# Substitutions in a minibinder against a bacterial VRR-NUC domain-containing protein

Target, a bacterial VRR-NUC domain-containing protein: MRRLRLKTARKQWWRKPLVQFGRHALPAELVVLAVELRSAESGVWLNSRGLASGVADLIPDKSTASGFRTQRIALPEFVASTLRLIYRASGLRRGCPDLVIWSEKAVRLVEVKCPHWDKPSPEQKRFMRFAAKTGVRTRVVEWEFQNGAS

Starting binder, 78 residues: SLADDIEAKSGKKAYRLLKRIAKKYPEHRKRIDKFLKANKIKPDENGDLTALQTHQVKLHLLMIAYEDDSLFDGIPDD

This is the structural model for those sequences.
């Protein structure tokens, strides 16, 4: 498996390590979302609640500790229905991957991990197994900091 | 910062920015028009987008900026 090598951003928010994105700093999950999108697709970075129908839309907000806030948005019904089907089939109440990406008729799921810090939880592994059984593609995107490594 | 500016925009401003990029760069117009059509993104009579449409447009702008942020040079709103 090939890992994305991401540079530490010059500007850091304290909630999560930020990575370089051109001349900008973003959370790794949002960078991976932007990299993973195809031209007609859309997607979201979900918060960790699993059953939320919306969504960490990241709006800059200096008044918060993280420097941004979330806005709840409703997912398209076919996307929400797909996620509900997987939760029902798996018996889970949490474990959806970080990224939900869709086109007109298809949903795919992407888990974002930095292997140094993070491993898929048992719930995430189970969720992805049941997603695959329902015909929903899943992918794990691993990333690492490109710090002084040669 | 471009990413911060994109995230701070209203849906109306984000939509206009995306359309300005499509107008200035014919090589990007086809994919932008395809994106808008595929996601049924149309401003209402006041030029406003829904919350979902706003998110989708901002995300598409971030995708474009990741590929080549110089496409935003000389386009209003900085």
């Amino acid at each position: 498996m090939r890992r994305l090598r991401l540079k530490t951003a010059r500007k850091q928010w304290w909630r999560k390590p930020l990575v370089q994105f051109g001349r900008h700093a973003l959370p790794a999950e949002l960078v991976v979302l932007a990299v993973e999108l195809r031209s007609a697709e859309s997607g979201v970075w979900l918060n960790s609640r699993g059953l939320a129908s919306g969504v960490a839309d990241l709006i800059p907000d200096k008044s918060t500790a993280s420097g941004f806030r979330t806005q709840r948005i409703a997912l398209p019904e076919f996307v929400a229905s797909t996620l509900r089907l997987i939760y029902r089939a798996s018996g889970l109440r949490r474990g959806c991957p970080d990224l939900v990406i869709w086109s007109e008729k298809a949903v795919r799921l992407v888990e974002v991990k930095c292997p140094h810090w993070d491993k898929p939880s048992p719930e995430q592994k189970r969720f992805m197994r049941f997603a695959a059984k329902t015909g929903v593609r899943t992918r794990v995107v691993e990333w690492e900091f490109q710090n002084g490594a040669s | 910062s471009l990413a911060d500016d994109i995230e701070a925009k209203s849906g109306k401003k984000a939509y206009r920015l995306l359309k300005r990029i499509a107008k200035k760069y014919p090589e990007h117009r086809k994919r932008i028009d395809k994106f808008l059509k595929a996601n049924k993104i149309k401003p209402d009579e006041n030029g406003d987008l829904t919350a979902l449409q706003t998110h989708q447009v901002k995300l598409h702008l971030l995708m474009i900026a990741y590929e080549d942020d110089s496409l935003f040079d000389g386009i209003p709103d900085d």

The site combined a nonpolar target surface (F21, L33, L37) with a loop at A40 and a patch around I73, P76 and W102. Binder helix 4 ran across it, helix 3 met the loop, and the N-terminus lay near target H24. All structures and binding outcomes here were computed, and none was measured. Each step was made on, and compared with, the best design so far.

## Helix 4 and the target's A40 loop

In step 1, L59D was predicted to bind far worse and was discarded. Binder L59 had packed against target L33, L37 and G43, whereas the aspartate variant could not be placed reliably. Burying a charge against this nonpolar surface was probably too costly.

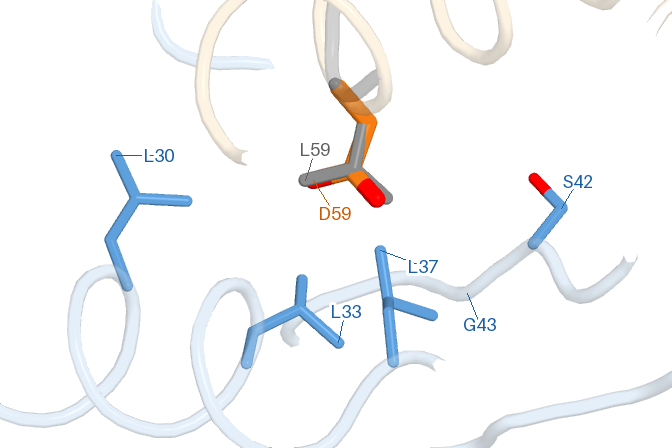
L59D overlaid on the earlier pose near target L33, L37 and G43, with the old side chain gray, the new one orange and target residues blue. Only one of the repeated predictions is pictured each time, with dashes for its possible hydrogen bonds; the discussion ignores those that don't recur across predictions.

With Y66I in step 2, predicted affinity rose, and the substitution was kept. The tyrosine had lain against target F21 and V35; isoleucine retained F21 and exchanged V35 for L26. A compact side chain without a hydroxyl may have suited these hydrophobic neighbours better.

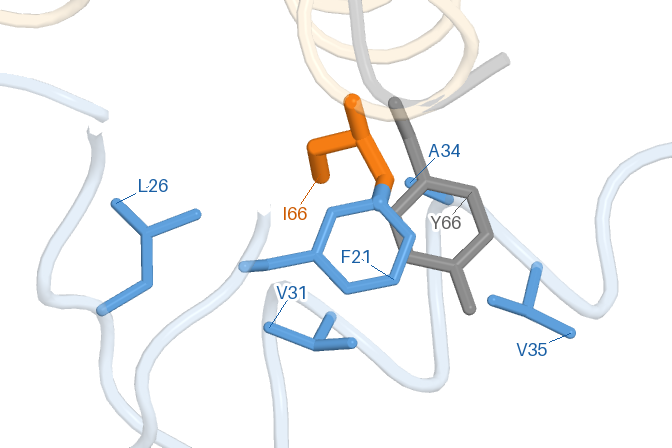
Y66I beside target F21, L26 and V35.

Step 3, D4E+F35N, was predicted to bind worse and was dropped. Binder position 4 remained marginal, while N35 formed hydrogen bonds to the backbone of target S39 and E41, which phenylalanine had only grazed. However, binder N39 lost its bond to target A40, and binder A38 left target E104. These losses may have outweighed the new bonds.

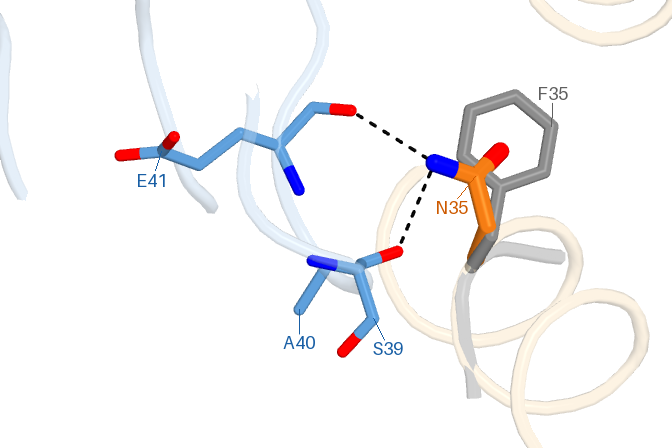
F35N beside target S39, A40 and E41.

H55E, in step 4, was predicted to be severely damaging and was rejected. Binder H55 had hydrogen-bonded to the backbone of target G43 and packed against V44 and I73; with glutamate, no dependable binding mode emerged. Glutamate lacks the ring and its hydrogen-bond donor, and nearby target D57 may have repelled it.

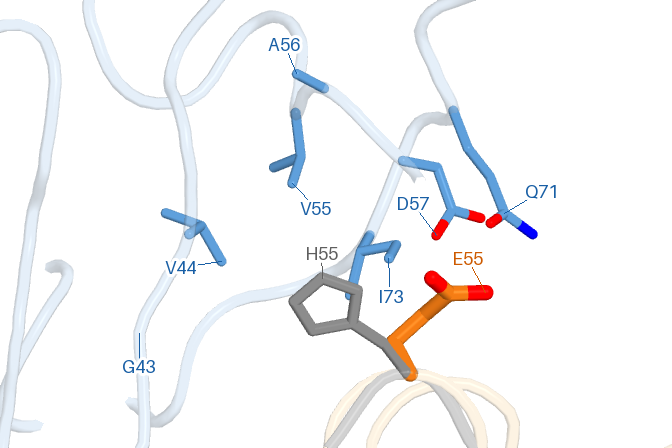
H55E overlaid on the earlier pose near target G43, V44, D57 and I73.

Predicted affinity fell steeply with N39L in step 5, and asparagine was retained. Binder N39 had hydrogen-bonded to the backbone of target A40, which a leucine side chain cannot do, and the variant's placement was uncertain. This suggested that the bond helped anchor helix 3.

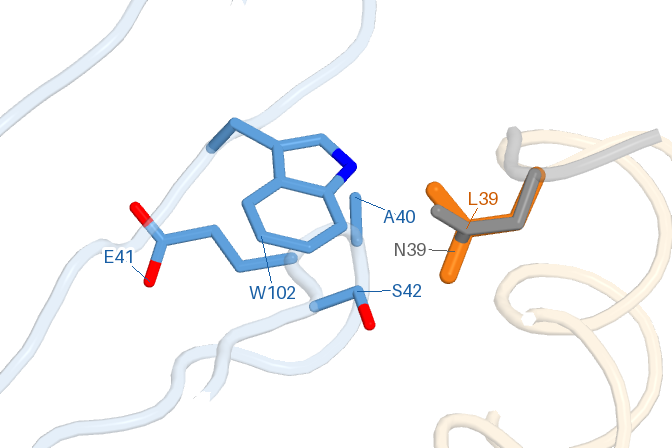
N39L near target A40, E41 and S42.

## The ends of helix 4 and the N-terminus

Step 6, L2F+L52E, was predicted to be tolerated, with no clear gain, and was not adopted. Binder position 2 lost its packing on target H24, although the backbone of binder A3 gained a hydrogen bond to that residue. Binder L52 had rested on target I73, P76 and W102; glutamate instead packed on A74 and bonded to its backbone. That bond, with a new contact between binder L62 and target A34, may have offset the lost packing.

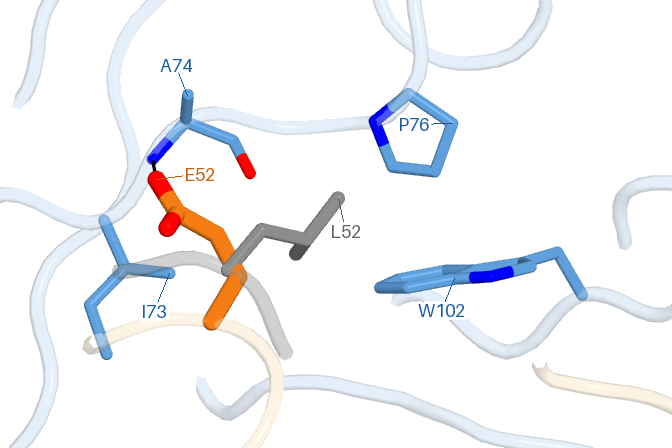
L52E among target I73, A74, P76 and W102.

The modelled interface improved with S1M+D69P in step 7, and both were carried forward. Neither new residue touched the target consistently, and proline gave up the salt bridge from binder D69 to target R23. Binder D4 took over that bridge and packed on target R23 and H24, while binder L2 left H24. The benefit was perhaps indirect and could not be assigned to either substitution.

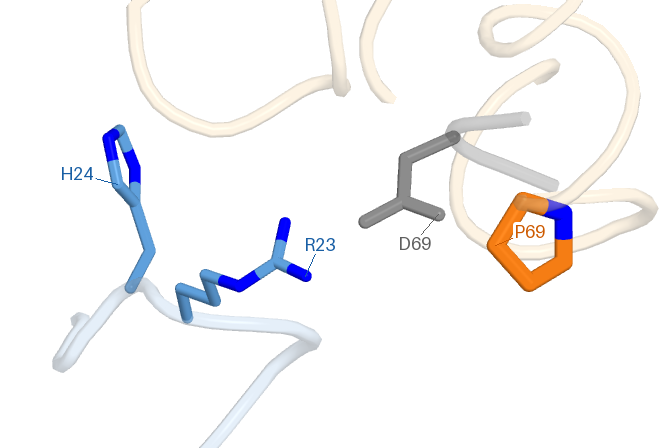
D69P near target R23 and H24.

In step 8, M63F was predicted to bind much worse and was set aside. Binder M63 had packed against target A34 and L37, and the phenylalanine variant gave no credible complex. A rigid ring may not have fitted where the flexible methionine lay.

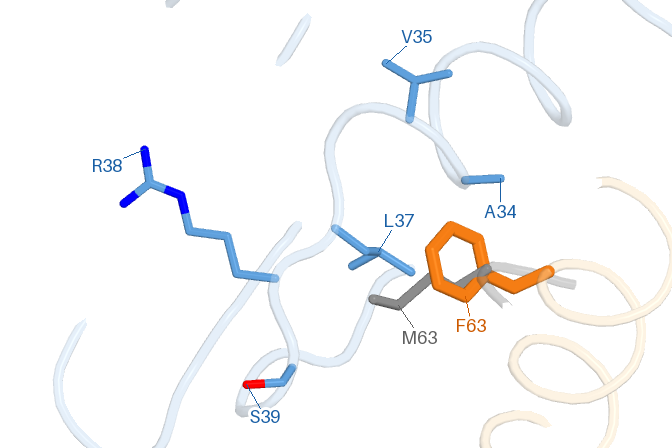
M63F near target A34 and L37.

A3M left predicted affinity essentially unchanged in step 9 and was not kept. Alanine had only brushed target F21 and H24. Methionine packed on H24, but binder D4 stopped packing on target R23, so one peripheral contact seemed to replace another.

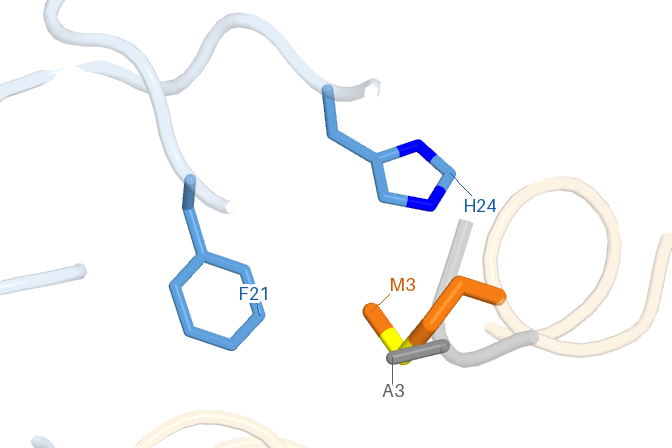
A3M beside target F21 and H24.

## Helix 4 and its flanks

Step 10, M63I, was predicted to be strongly damaging and was discarded. Isoleucine still packed on target A34 and L37, while binder D4 left target R23 and H24 for a salt bridge with target K62. The local contacts did not explain so large a loss. Taken with M63F, it suggested a need for methionine's unbranched shape, beyond hydrophobicity alone.

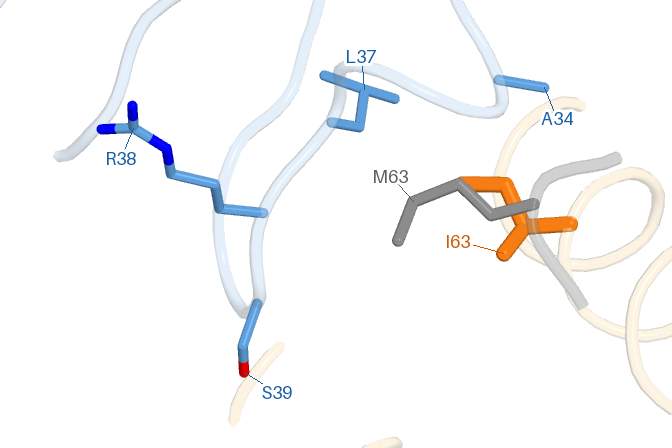
M63I beside target A34 and L37.

With L59A+L62Q in step 11, the modelled interface deteriorated sharply, and the pair was rejected. Binder L59 had covered target L33, A34, L37 and G43, but alanine scarcely reached L37. Glutamine at binder position 62 kept target F21 and lost A34. Binder M63 and A65 also lost packing and D4 its salt bridge, although N39 gained a bond to target S42. A thinner hydrophobic core was the likely cause, with each substitution's share unresolved.

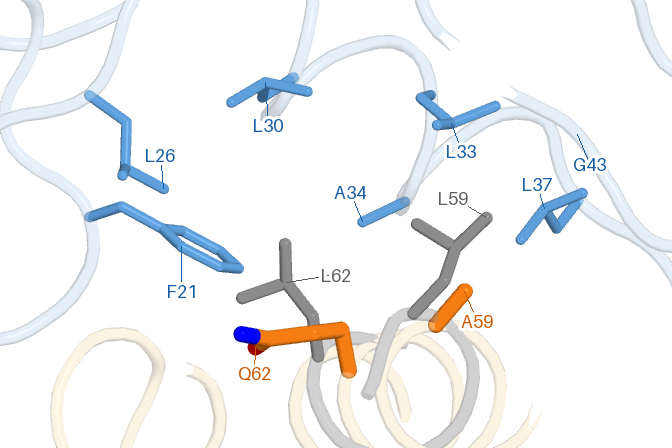
L59A+L62Q facing target F21, L33, A34 and L37.

L52W, in step 12, was predicted to bind far worse and was dropped. Leucine had fitted against target I73, P76 and W102, whereas the tryptophan variant had no well-defined position on the target. The indole was probably too large for this patch.

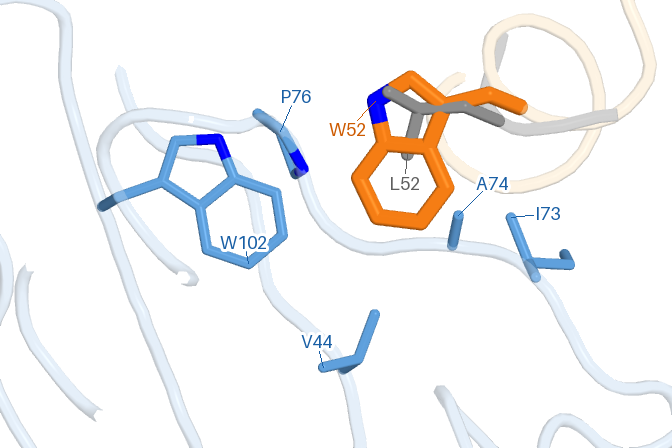
L52W near target I73, P76 and W102.

Predicted affinity fell with A51H in step 13, so alanine stayed. Binder A51 had lightly touched target Q71 and I73, and histidine packed on Q71. The added contact did not account for the decline, though a bulkier residue may have hindered the seating of helix 4.

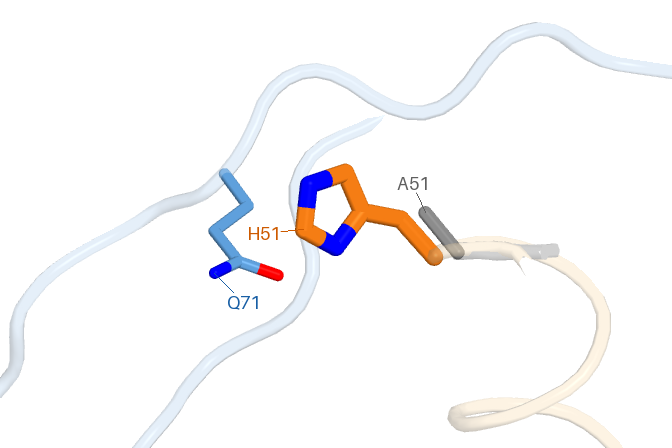
A51H beside target Q71.

## Helices 1 and 3 and the margins of the site

In step 14, A38N+A65I was predicted to be damaging and was not retained. Binder N38 packed on target A40, which alanine had barely reached, and binder I65 contacted target F21 as alanine had. Binder D4 lost its packing and salt bridge with target R23. Neither larger side chain found a new partner, and the cause of the decline remained unclear.

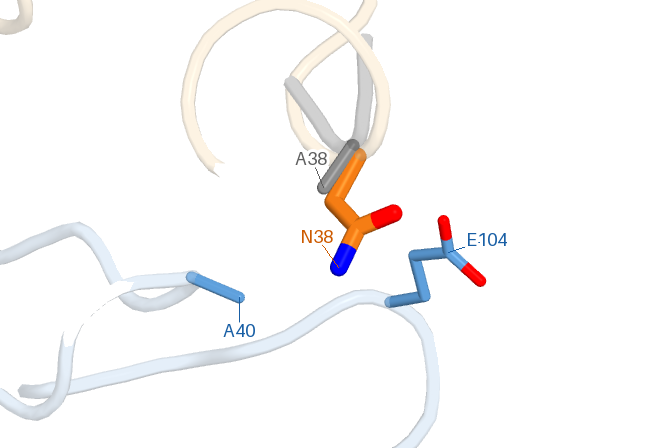
A38N near target A40 and E104.

E7L was predicted to be advantageous in step 15 and was adopted. Binder E7 had hydrogen-bonded to target H24; leucine instead packed on target P60, and binder L62 gained contact with target L26. Binder A65 left target F21, and D4 again lost target R23, so that salt bridge appeared dispensable. Extending the hydrophobic contact toward helix 1 plausibly outweighed these losses.

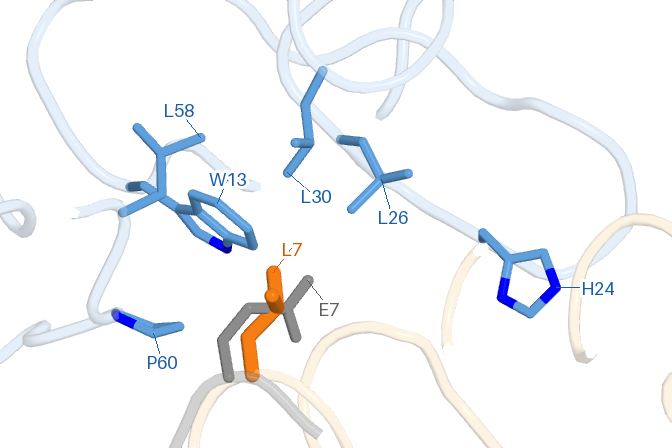
L7, introduced by E7L, near target H24, L26 and P60.

Step 16, L52Q, lowered predicted affinity greatly and was discarded. The leucine's packing on target I73, P76 and W102 gave way to faint contacts with A74, L75 and P76, and binder L62 lost target L26. Unlike glutamate in step 6, glutamine made no compensating backbone bond, which may explain the difference, although that earlier variant also differed elsewhere.

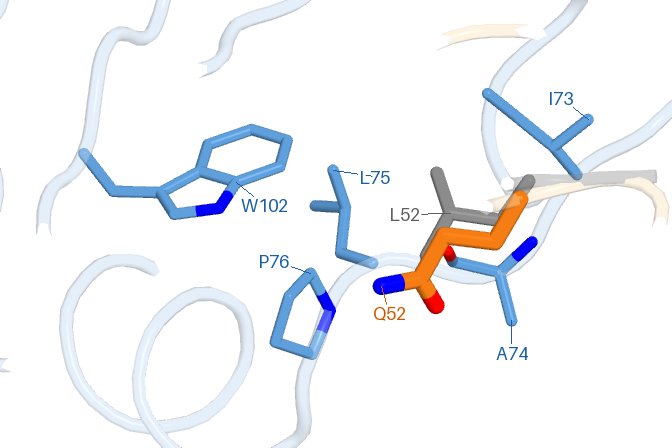
L52Q among target I73, A74, P76 and W102.

K34L+K37Y was predicted to bind worse in step 17 and was rejected. Binder L34 packed on target A40 as lysine had, while binder Y37 lacked even the lysine's slight contact with target E104. Binder A38 also left E104, though H55 gained packing on target V44. Removing two positive charges near acidic target E41 and E104 may have contributed.

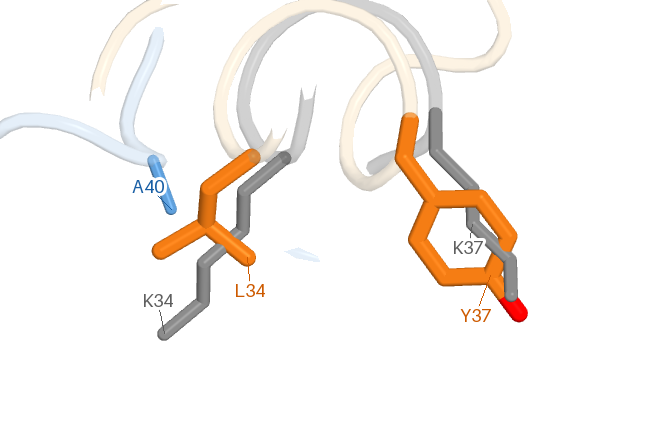
K34L+K37Y near target A40.

## The resulting interface

The best design overall carried S1M+E7L+Y66I+D69P. It was predicted to bind far better than the starting design, with a confidently modelled interface.

Final binder: MLADDILAKSGKKAYRLLKRIAKKYPEHRKRIDKFLKANKIKPDENGDLTALQTHQVKLHLLMIAIEDPSLFDGIPDD

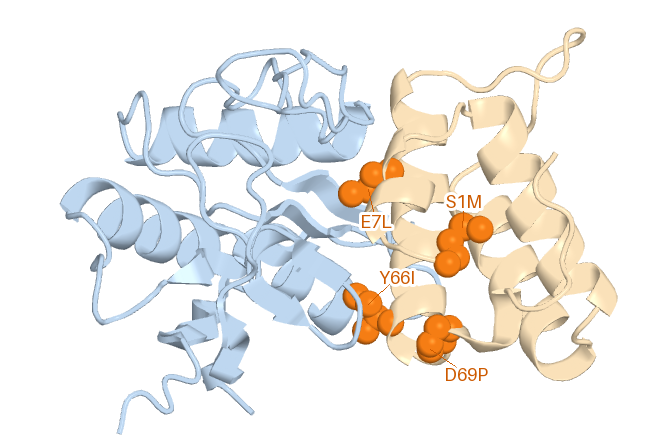
The final complex, with the target pale blue, the binder pale orange and the side chains that differ from the start as orange spheres.

The predictions favored an aliphatic face on binder helix 4: L59 against target L33, L37 and G43, L62 against L26, L30 and A34, M63 against L37, and I66 against F21. Binder L7 extended this surface to target P60. Shape mattered, since neither phenylalanine nor isoleucine could replace binder M63. At binder position 52, leucine suited target I73, P76 and W102; glutamate was tolerated alongside L2F, but tryptophan and glutamine were disfavored.

The predictions also favored keeping polar side chains that bond to the target backbone, namely binder N39 to A40 and H55 to G43, whereas a salt bridge to target R23 was optional. They argued against an acid at binder position 55 or 59, leucine at 39, histidine at 51, weakening the hydrophobic pair at 59 and 62, and replacing both lysines at 34 and 37.